# Shaping a minibinder for a RelE/ParE family toxin

The surface this binder covers is a helical face, with an adjoining strand, on a type II toxin-antitoxin system RelE/ParE family toxin from Oscillospiraceae. It mixes aromatic and aliphatic side chains with charged ones. The 80-residue binder meets it mainly through its first and third helices.

Target sequence: MKYNVVFEQLAENDLTDIFEYICNKLHEPETAVRIYRSLKKDILSLETMPFRFALLEEKPYKSMGVRCIAIENYTAFYIPDNNTKTVHILRVLYNRRDWQAIL

Starting binder: NEEEELKKFEEAEERFAELVSKFNSTKDEKEKEEILEEMEEILEEVEGLREVFEDSSSFLARILFKFAKKLVIYFSRELQ

Modelled complex:
């Protein structure tokens, strides 16, 4: 069964910020390409079996159904919705920054 | 035909990655300008593709467009 992966606006903003940082601050455009491909591959893998990763332990995120997937030094936070067959990507953050302040 | 458009998107993505590597490896400023021009052409193609796709593919096209736009801006600054 295949889910539709949809990025929430904040998650799209997170990706834009990541790529701008790698390019403009680090001056590493080839690294930006590699990271883009890693994020794309692993996030799209959620099209299948999106419940395979554990729920976050913290309240209220656990009861909301929030899960995460680690992709290199980034973590993508998401909620799979079986009723709509959609995976909602909420945020993509570096090294588990203080995500509780932004969910 | 979404299948044909998805293949065009994947080809654009791969070509863009090749151009990034080529830009970094060449010392010839005229070649860098030609590479940037090709990157800009791909950016226009991706912009058109993002409006054709549905579902996950529509998202991918939007992200590739934003990513490619940032790289084009970056490389434009490198040439100045």
């Amino acid at each position: 069964m295949k889910y539709n992966v949809v990025f929430e606006q904040l998650a799209e903003n997170d990706l834009t910020d990541i790529f701008e940082y790698i390019c403009n601050k680090l001056h590493e455009p080839e690294t930006a390409v590699r990271i883009y491909r890693s994020l794309k591959k692993d996030i799209l893998s959620l099209e299948t079996m999106p419940f395979r990763f554990a729920l976050l332990e913290e309240k209220p995120y656990k009861s909301m159904g929030v899960r995460c997937i680690a992709i290199e030094n980034y973590t993508a936070f998401y909620i799979p919705d079986n009723n709509t067959k959609t995976v909602h990507i909420l945020r993509v953050l570096y090294n588990r920054r203080d995500w509780q302040a932004i969910l | 035909n979404e299948e044909e458009e998805l293949k065009k998107f994947e080809e654009a993505e791969e070509r863009f990655a090749e151009l990034v590597s080529k830009f970094n490896s060449t010392k010839d400023e005229k070649e860098k300008e030609e590479i940037l021009e090709e990157m800009e052409e791909i950016l226009e193609e991706v912009e058109g593709l993002r409006e054709v796709f549905e579902d996950s593919s529509s998202f991918l096209a939007r992200i590739l467009f934003k990513f490619a736009k940032k790289l084009v801006i970056y490389f434009s600054r490198e040439l100045q």

All structures and binding effects here are model predictions, not experimental findings. Each mutant is made from the running best and compared with it, and every mutation is in the binder.

## The third helix and its neighbours

Is predicted binding worse or better with L60F? Neither; it is about unchanged. Leucine rests against the target's K40 and L44. Phenylalanine also reaches F7 and Y36 and makes a backbone hydrogen bond to Y36, but the binder's S56 loses its backbone bond to the target's N4. The starting design stays.

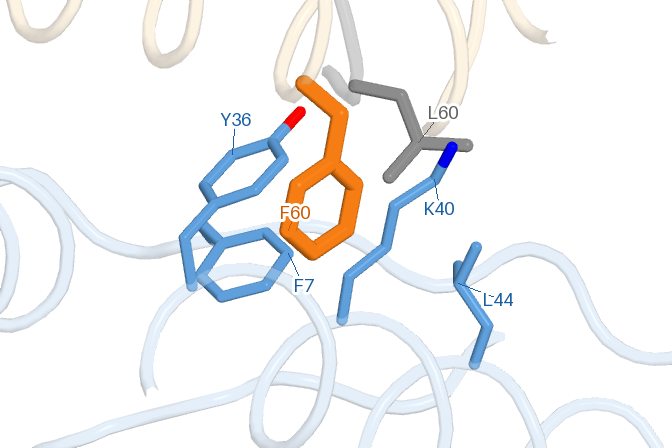
L60F beside the target's F7, Y36, K40 and L44, with the old side chain gray, the new one orange and target residues blue. Here and below, any dashes link polar atoms that lie close in one sampled model; the description keeps to bonds found in a majority of the models.

What is the best estimate of whether Y74I strengthens, weakens or preserves binding? It weakens it, by this estimate. Tyrosine lies against the target's C23, H27 and P29, whereas isoleucine only grazes C23. The shorter, branched side chain seems unable to span this patch.

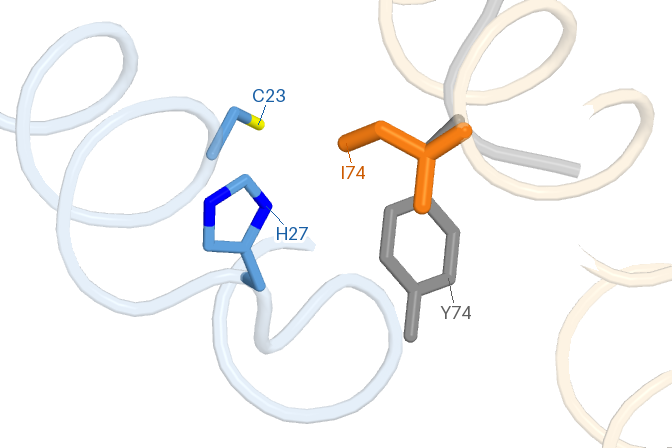
Y74I near the target's C23 and H27, with the old binder laid onto the new pose.

Does F67G improve complementarity at the interface? No, predicted binding worsens sharply. Phenylalanine sits among the target's F19, A32, V33 and Y36. The glycine mutant cannot be placed reliably, so its contacts are unknown, but removing the side chain probably leaves a cavity and loosens the third helix.

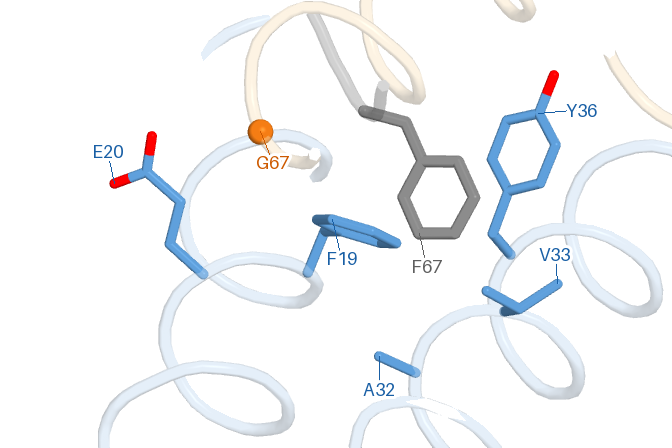
F67G with the target's F19, E20, A32, V33 and Y36.

Does E14D strengthen or weaken the modelled complex? It does neither. On the first helix, glutamate only brushes the target's R37, while aspartate forms a salt bridge with it. Water competes for exposed charges, which may explain why the new pairing brings no clear gain.

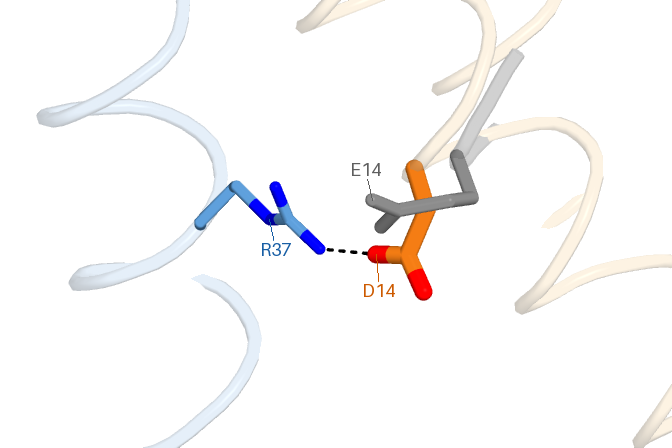
E14D beside the target's R37.

In predicted binding, is Y74N an improvement or a regression over the running best? A regression. Asparagine hydrogen-bonds to the target's N24 but gives up tyrosine's contacts with C23, H27 and P29. With both a nonpolar and a polar replacement faring worse, the ring's broad surface seems to be what matters.

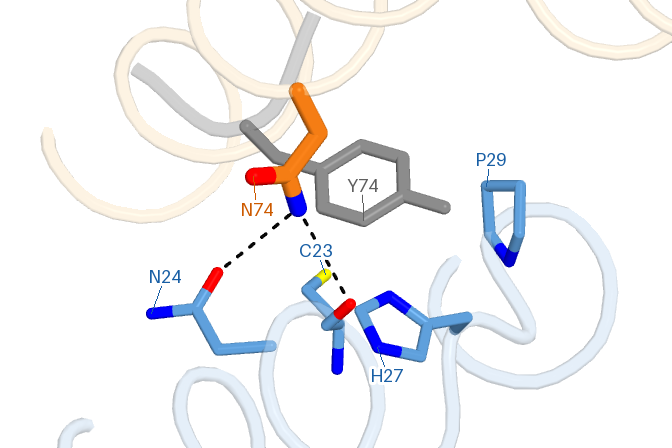
Y74N with the target's C23, N24, H27 and P29.

Would you agree that L71F makes a better binder than the running best? Disagree; it is predicted to bind worse. Phenylalanine meets the same target residues as leucine, C23 and P29. Despite some gains elsewhere, the binder's I63 and F67 lose contact with the target's Y36, and K66 loses its salt bridge to E12. The extra bulk may nudge the helix out of place.

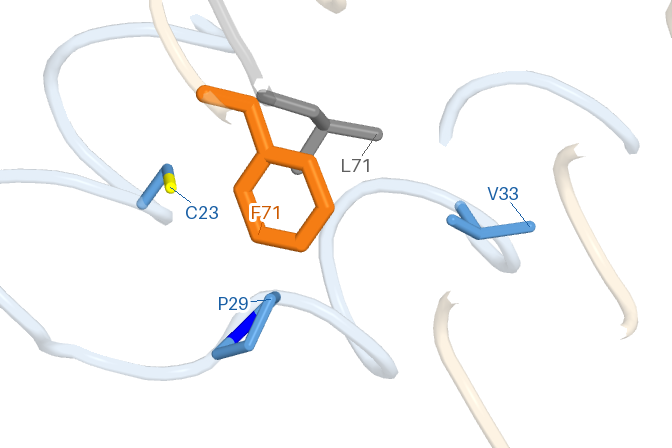
L71F near the target's C23, P29 and V33.

## Around the target's Y36

Is predicted binding worse or better with A17G? Neither; it stays about level. Alanine and glycine alike only skim the target's V33 and R37, so this first-helix methyl group apparently contributes little.

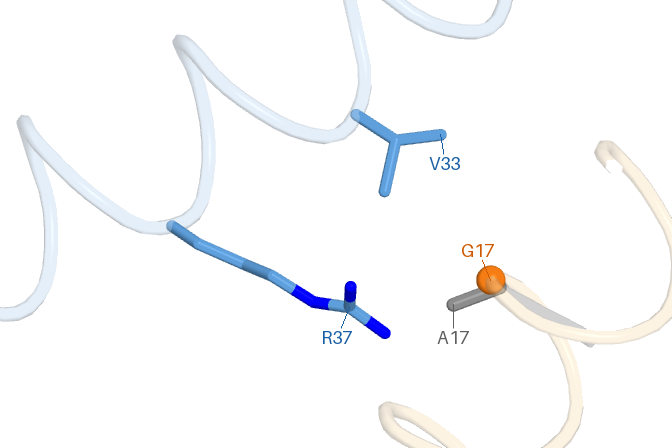
A17G opposite the target's V33 and R37.

Would you expect F67L to strengthen, weaken or preserve binding? It strengthens it, by the model's estimate. Leucine keeps the target's F19 and Y36 and trades A32 and V33 for T16. On the first helix, the binder's E13 gains a salt bridge to R37 and its N24 a hydrogen bond to E30, while a few other contacts lapse. Leucine may fill the space that glycine leaves empty while fitting more easily than a rigid ring. This mutant becomes the running best.

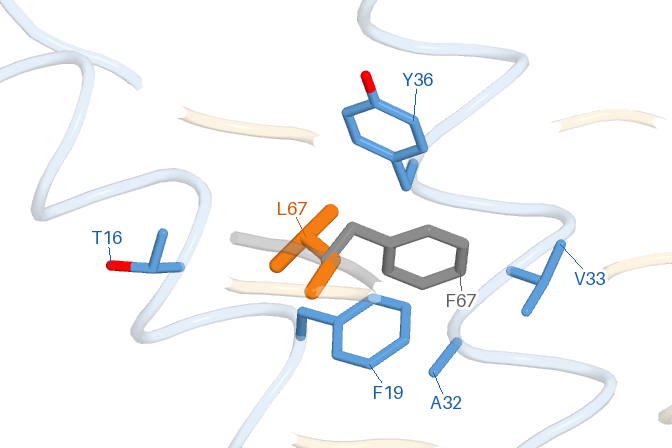
F67L among the target's T16, F19, A32, V33 and Y36.

With L67 in place, does L60F improve complementarity? Yes, predicted binding improves. As before, the ring adds the target's F7 and Y36 to leucine's K40 and L44, with a backbone hydrogen bond to Y36. Its own contacts therefore do not explain the different outcome. Perhaps the smaller residue at 67 lets the helix settle so that the ring pays off. L60F is carried forward alongside F67L.

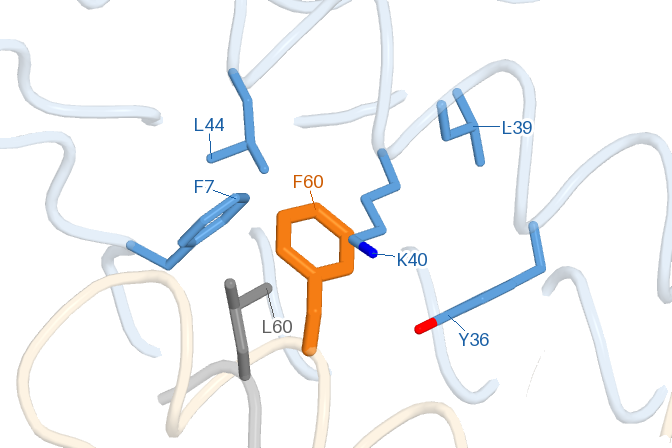
L60F with the target's F7, Y36, L39, K40 and L44.

## Charged positions and the nonpolar patch they border

Does K66W strengthen or weaken the complex? It weakens it, in the prediction. Tryptophan leans on the target's F19 and E20 but forfeits lysine's salt bridge to E12, and the binder's I63 and K70 lose packing against L15 and E20, respectively. The large ring seems a poor trade for a positive charge beside this acidic residue.

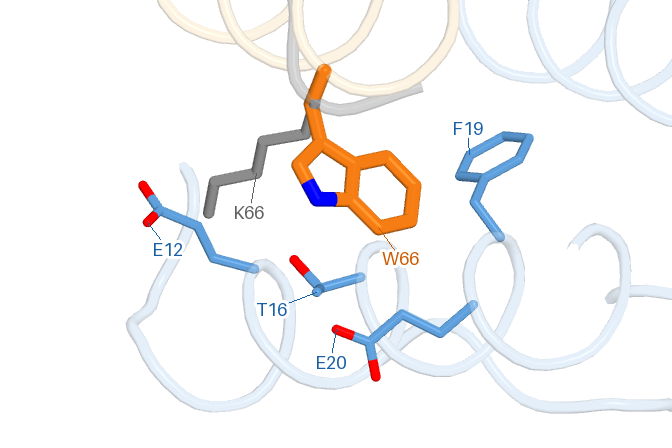
K66W with the target's E12, T16, F19 and E20.

Is E13D an improvement or a regression in computed binding? A large regression. Glutamate lies against the target's Y36, hydrogen-bonds to it and forms salt bridges with R37 and K40. Aspartate keeps those bridges and sits closer against R37, but lets go of Y36. The charge is unchanged, so the likely cost is reach: aspartate is one methylene shorter.

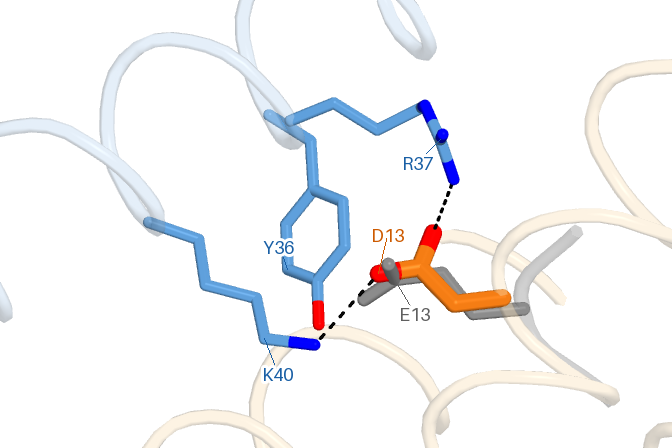
E13D facing the target's Y36, R37 and K40.

Do you agree or disagree that F60K binds better than the running best? Disagree; it is predicted to bind far worse. Phenylalanine's contacts with the target's F7, Y36, K40 and L44 dwindle to a glancing touch on L44, and the binder's F59 shifts from E12 and L15 to L44. A positive charge is probably unwelcome in this largely nonpolar site, especially beside K40.

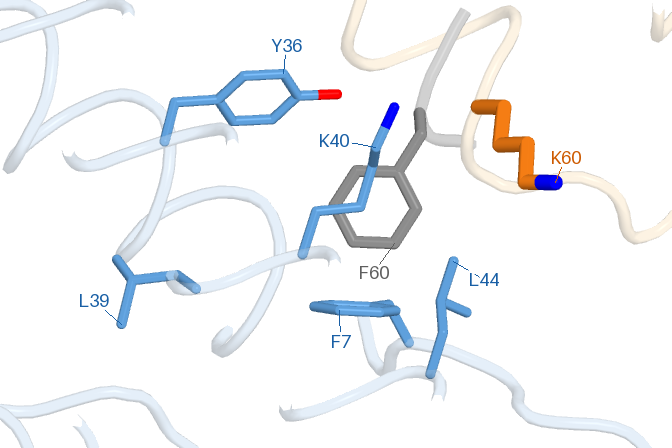
F60K with the target's F7, Y36, L39, K40 and L44.

Does R62W make modelled binding worse or better? Neither; it is much the same. Arginine's salt bridge to the target's E12 becomes a hydrogen bond from tryptophan. Keeping a polar link may be why this position tolerates the ring better than position 66 does.

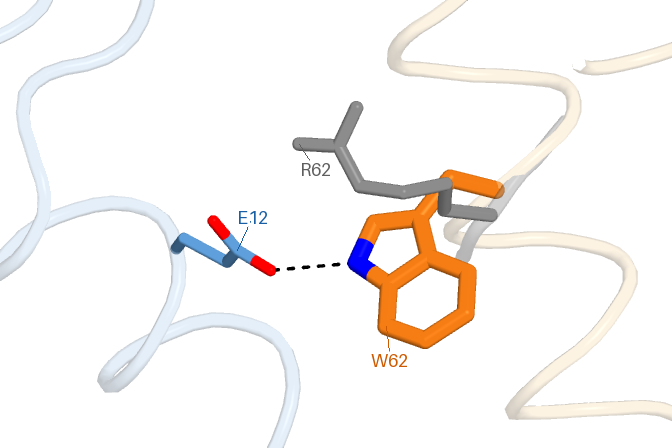
R62W beside the target's E12.

What would you estimate for L67V: stronger, weaker or preserved binding? Weaker, by this estimate. In the running best, leucine touches the target's F19, A32, V33 and Y36. Valine keeps only F19 of these and picks up C23, while the binder's K66 and E13 lose their salt bridges to E12 and R37. Valine is probably too short for the site, and its branching suits a helix less well.

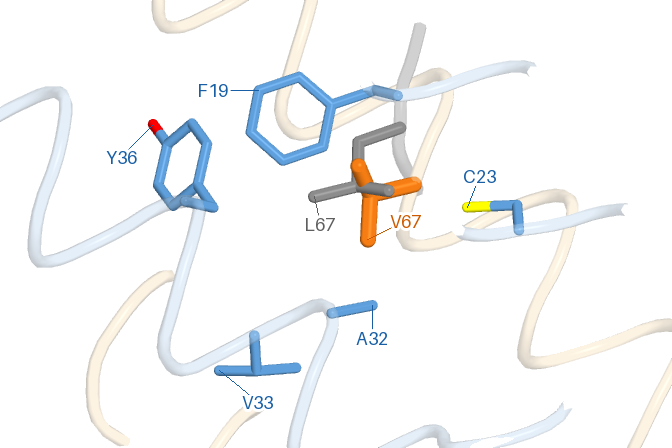
L67V among the target's F19, C23, A32, V33 and Y36.

Does K70I make the interface more complementary? Yes, binding is predicted to improve. Lysine lies along the target's E20 and forms a salt bridge with it. Isoleucine gives up the bridge but nestles against F19, E20 and C23, and farther away the binder's S56 regains hydrogen bonds to N4. Covering this nonpolar surface appears to be worth more than the charge pair. K70I joins the running best.

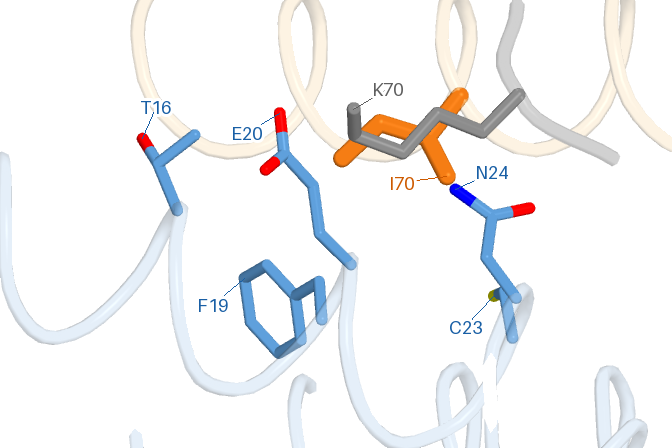
K70I with the target's T16, F19, E20, C23 and N24.

## Beside the target's strand

Does S56P strengthen or weaken the predicted complex? It does neither. Serine hydrogen-bonds to the target's N4, E47 and the backbone of V5. Proline loses these bonds and rests against L44 instead, while the binder's K66 gains contact with T16. Proline is often tolerated at the start of a helix, and the new contacts may offset the losses.

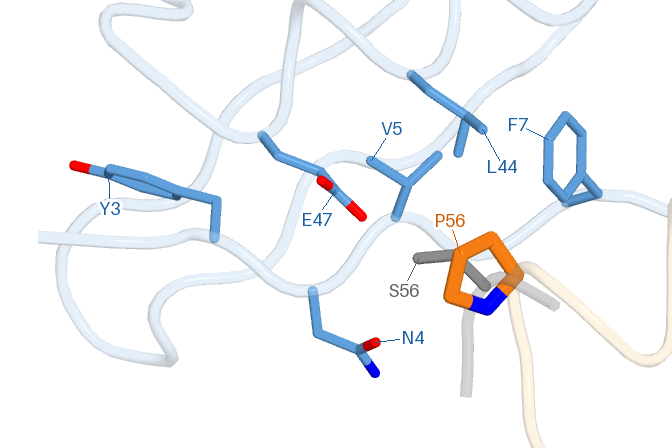
S56P near the target's Y3, N4, V5, F7, L44 and E47.

For expected binding, is D55G an improvement or a regression? Neither; it performs on par. In the loop before the third helix, aspartate makes only faint contact with the target's N4, and glycine equally faint contact with N4 and V5. There seems to be little here to lose, and the running best stays.

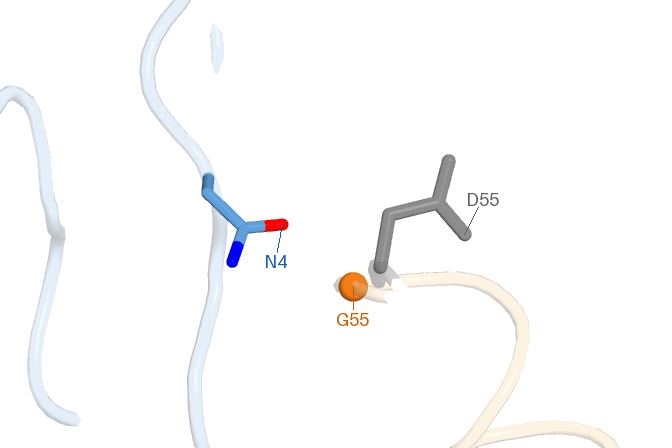
D55G next to the target's N4.

## What the target asks of a binder

The best design overall carries F67L, L60F and K70I. It is predicted to bind far better than the starting design, and its interface is modelled with confidence.

Final binder: NEEEELKKFEEAEERFAELVSKFNSTKDEKEKEEILEEMEEILEEVEGLREVFEDSSSFFARILFKLAKILVIYFSRELQ

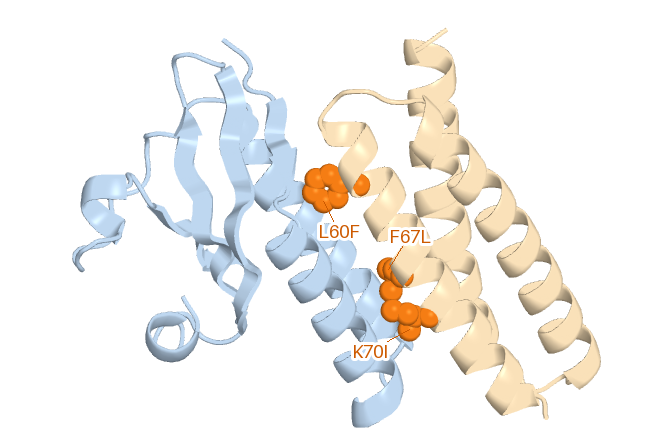
The whole final complex, with the target pale blue, the binder pale orange and the side chains that differ from the start as orange spheres.

The predictions favor a nonpolar stripe along the binder's third helix, with each side chain sized to its site. Leucine suits position 67, against the target's F19 and Y36. With that leucine present, phenylalanine suits 60, against F7, K40, I43 and L44. Isoleucine at 70 covers F19 and C23, while leucine at 71 and tyrosine at 74 cover the patch around C23 and P29, the tyrosine also reaching H27.

At the borders, they favor glutamate at binder position 13, long enough to reach the target's Y36 while pairing with K40, and lysine at 66 opposite E12. Binder positions 14, 17, 55, 56 and 62 tolerate the replacements tried, with no clear gain.

The changes they count against are lysine at 60, glycine or valine at 67, a bulky ring at 66 or 71, a smaller side chain at 74, and a shorter acid at 13.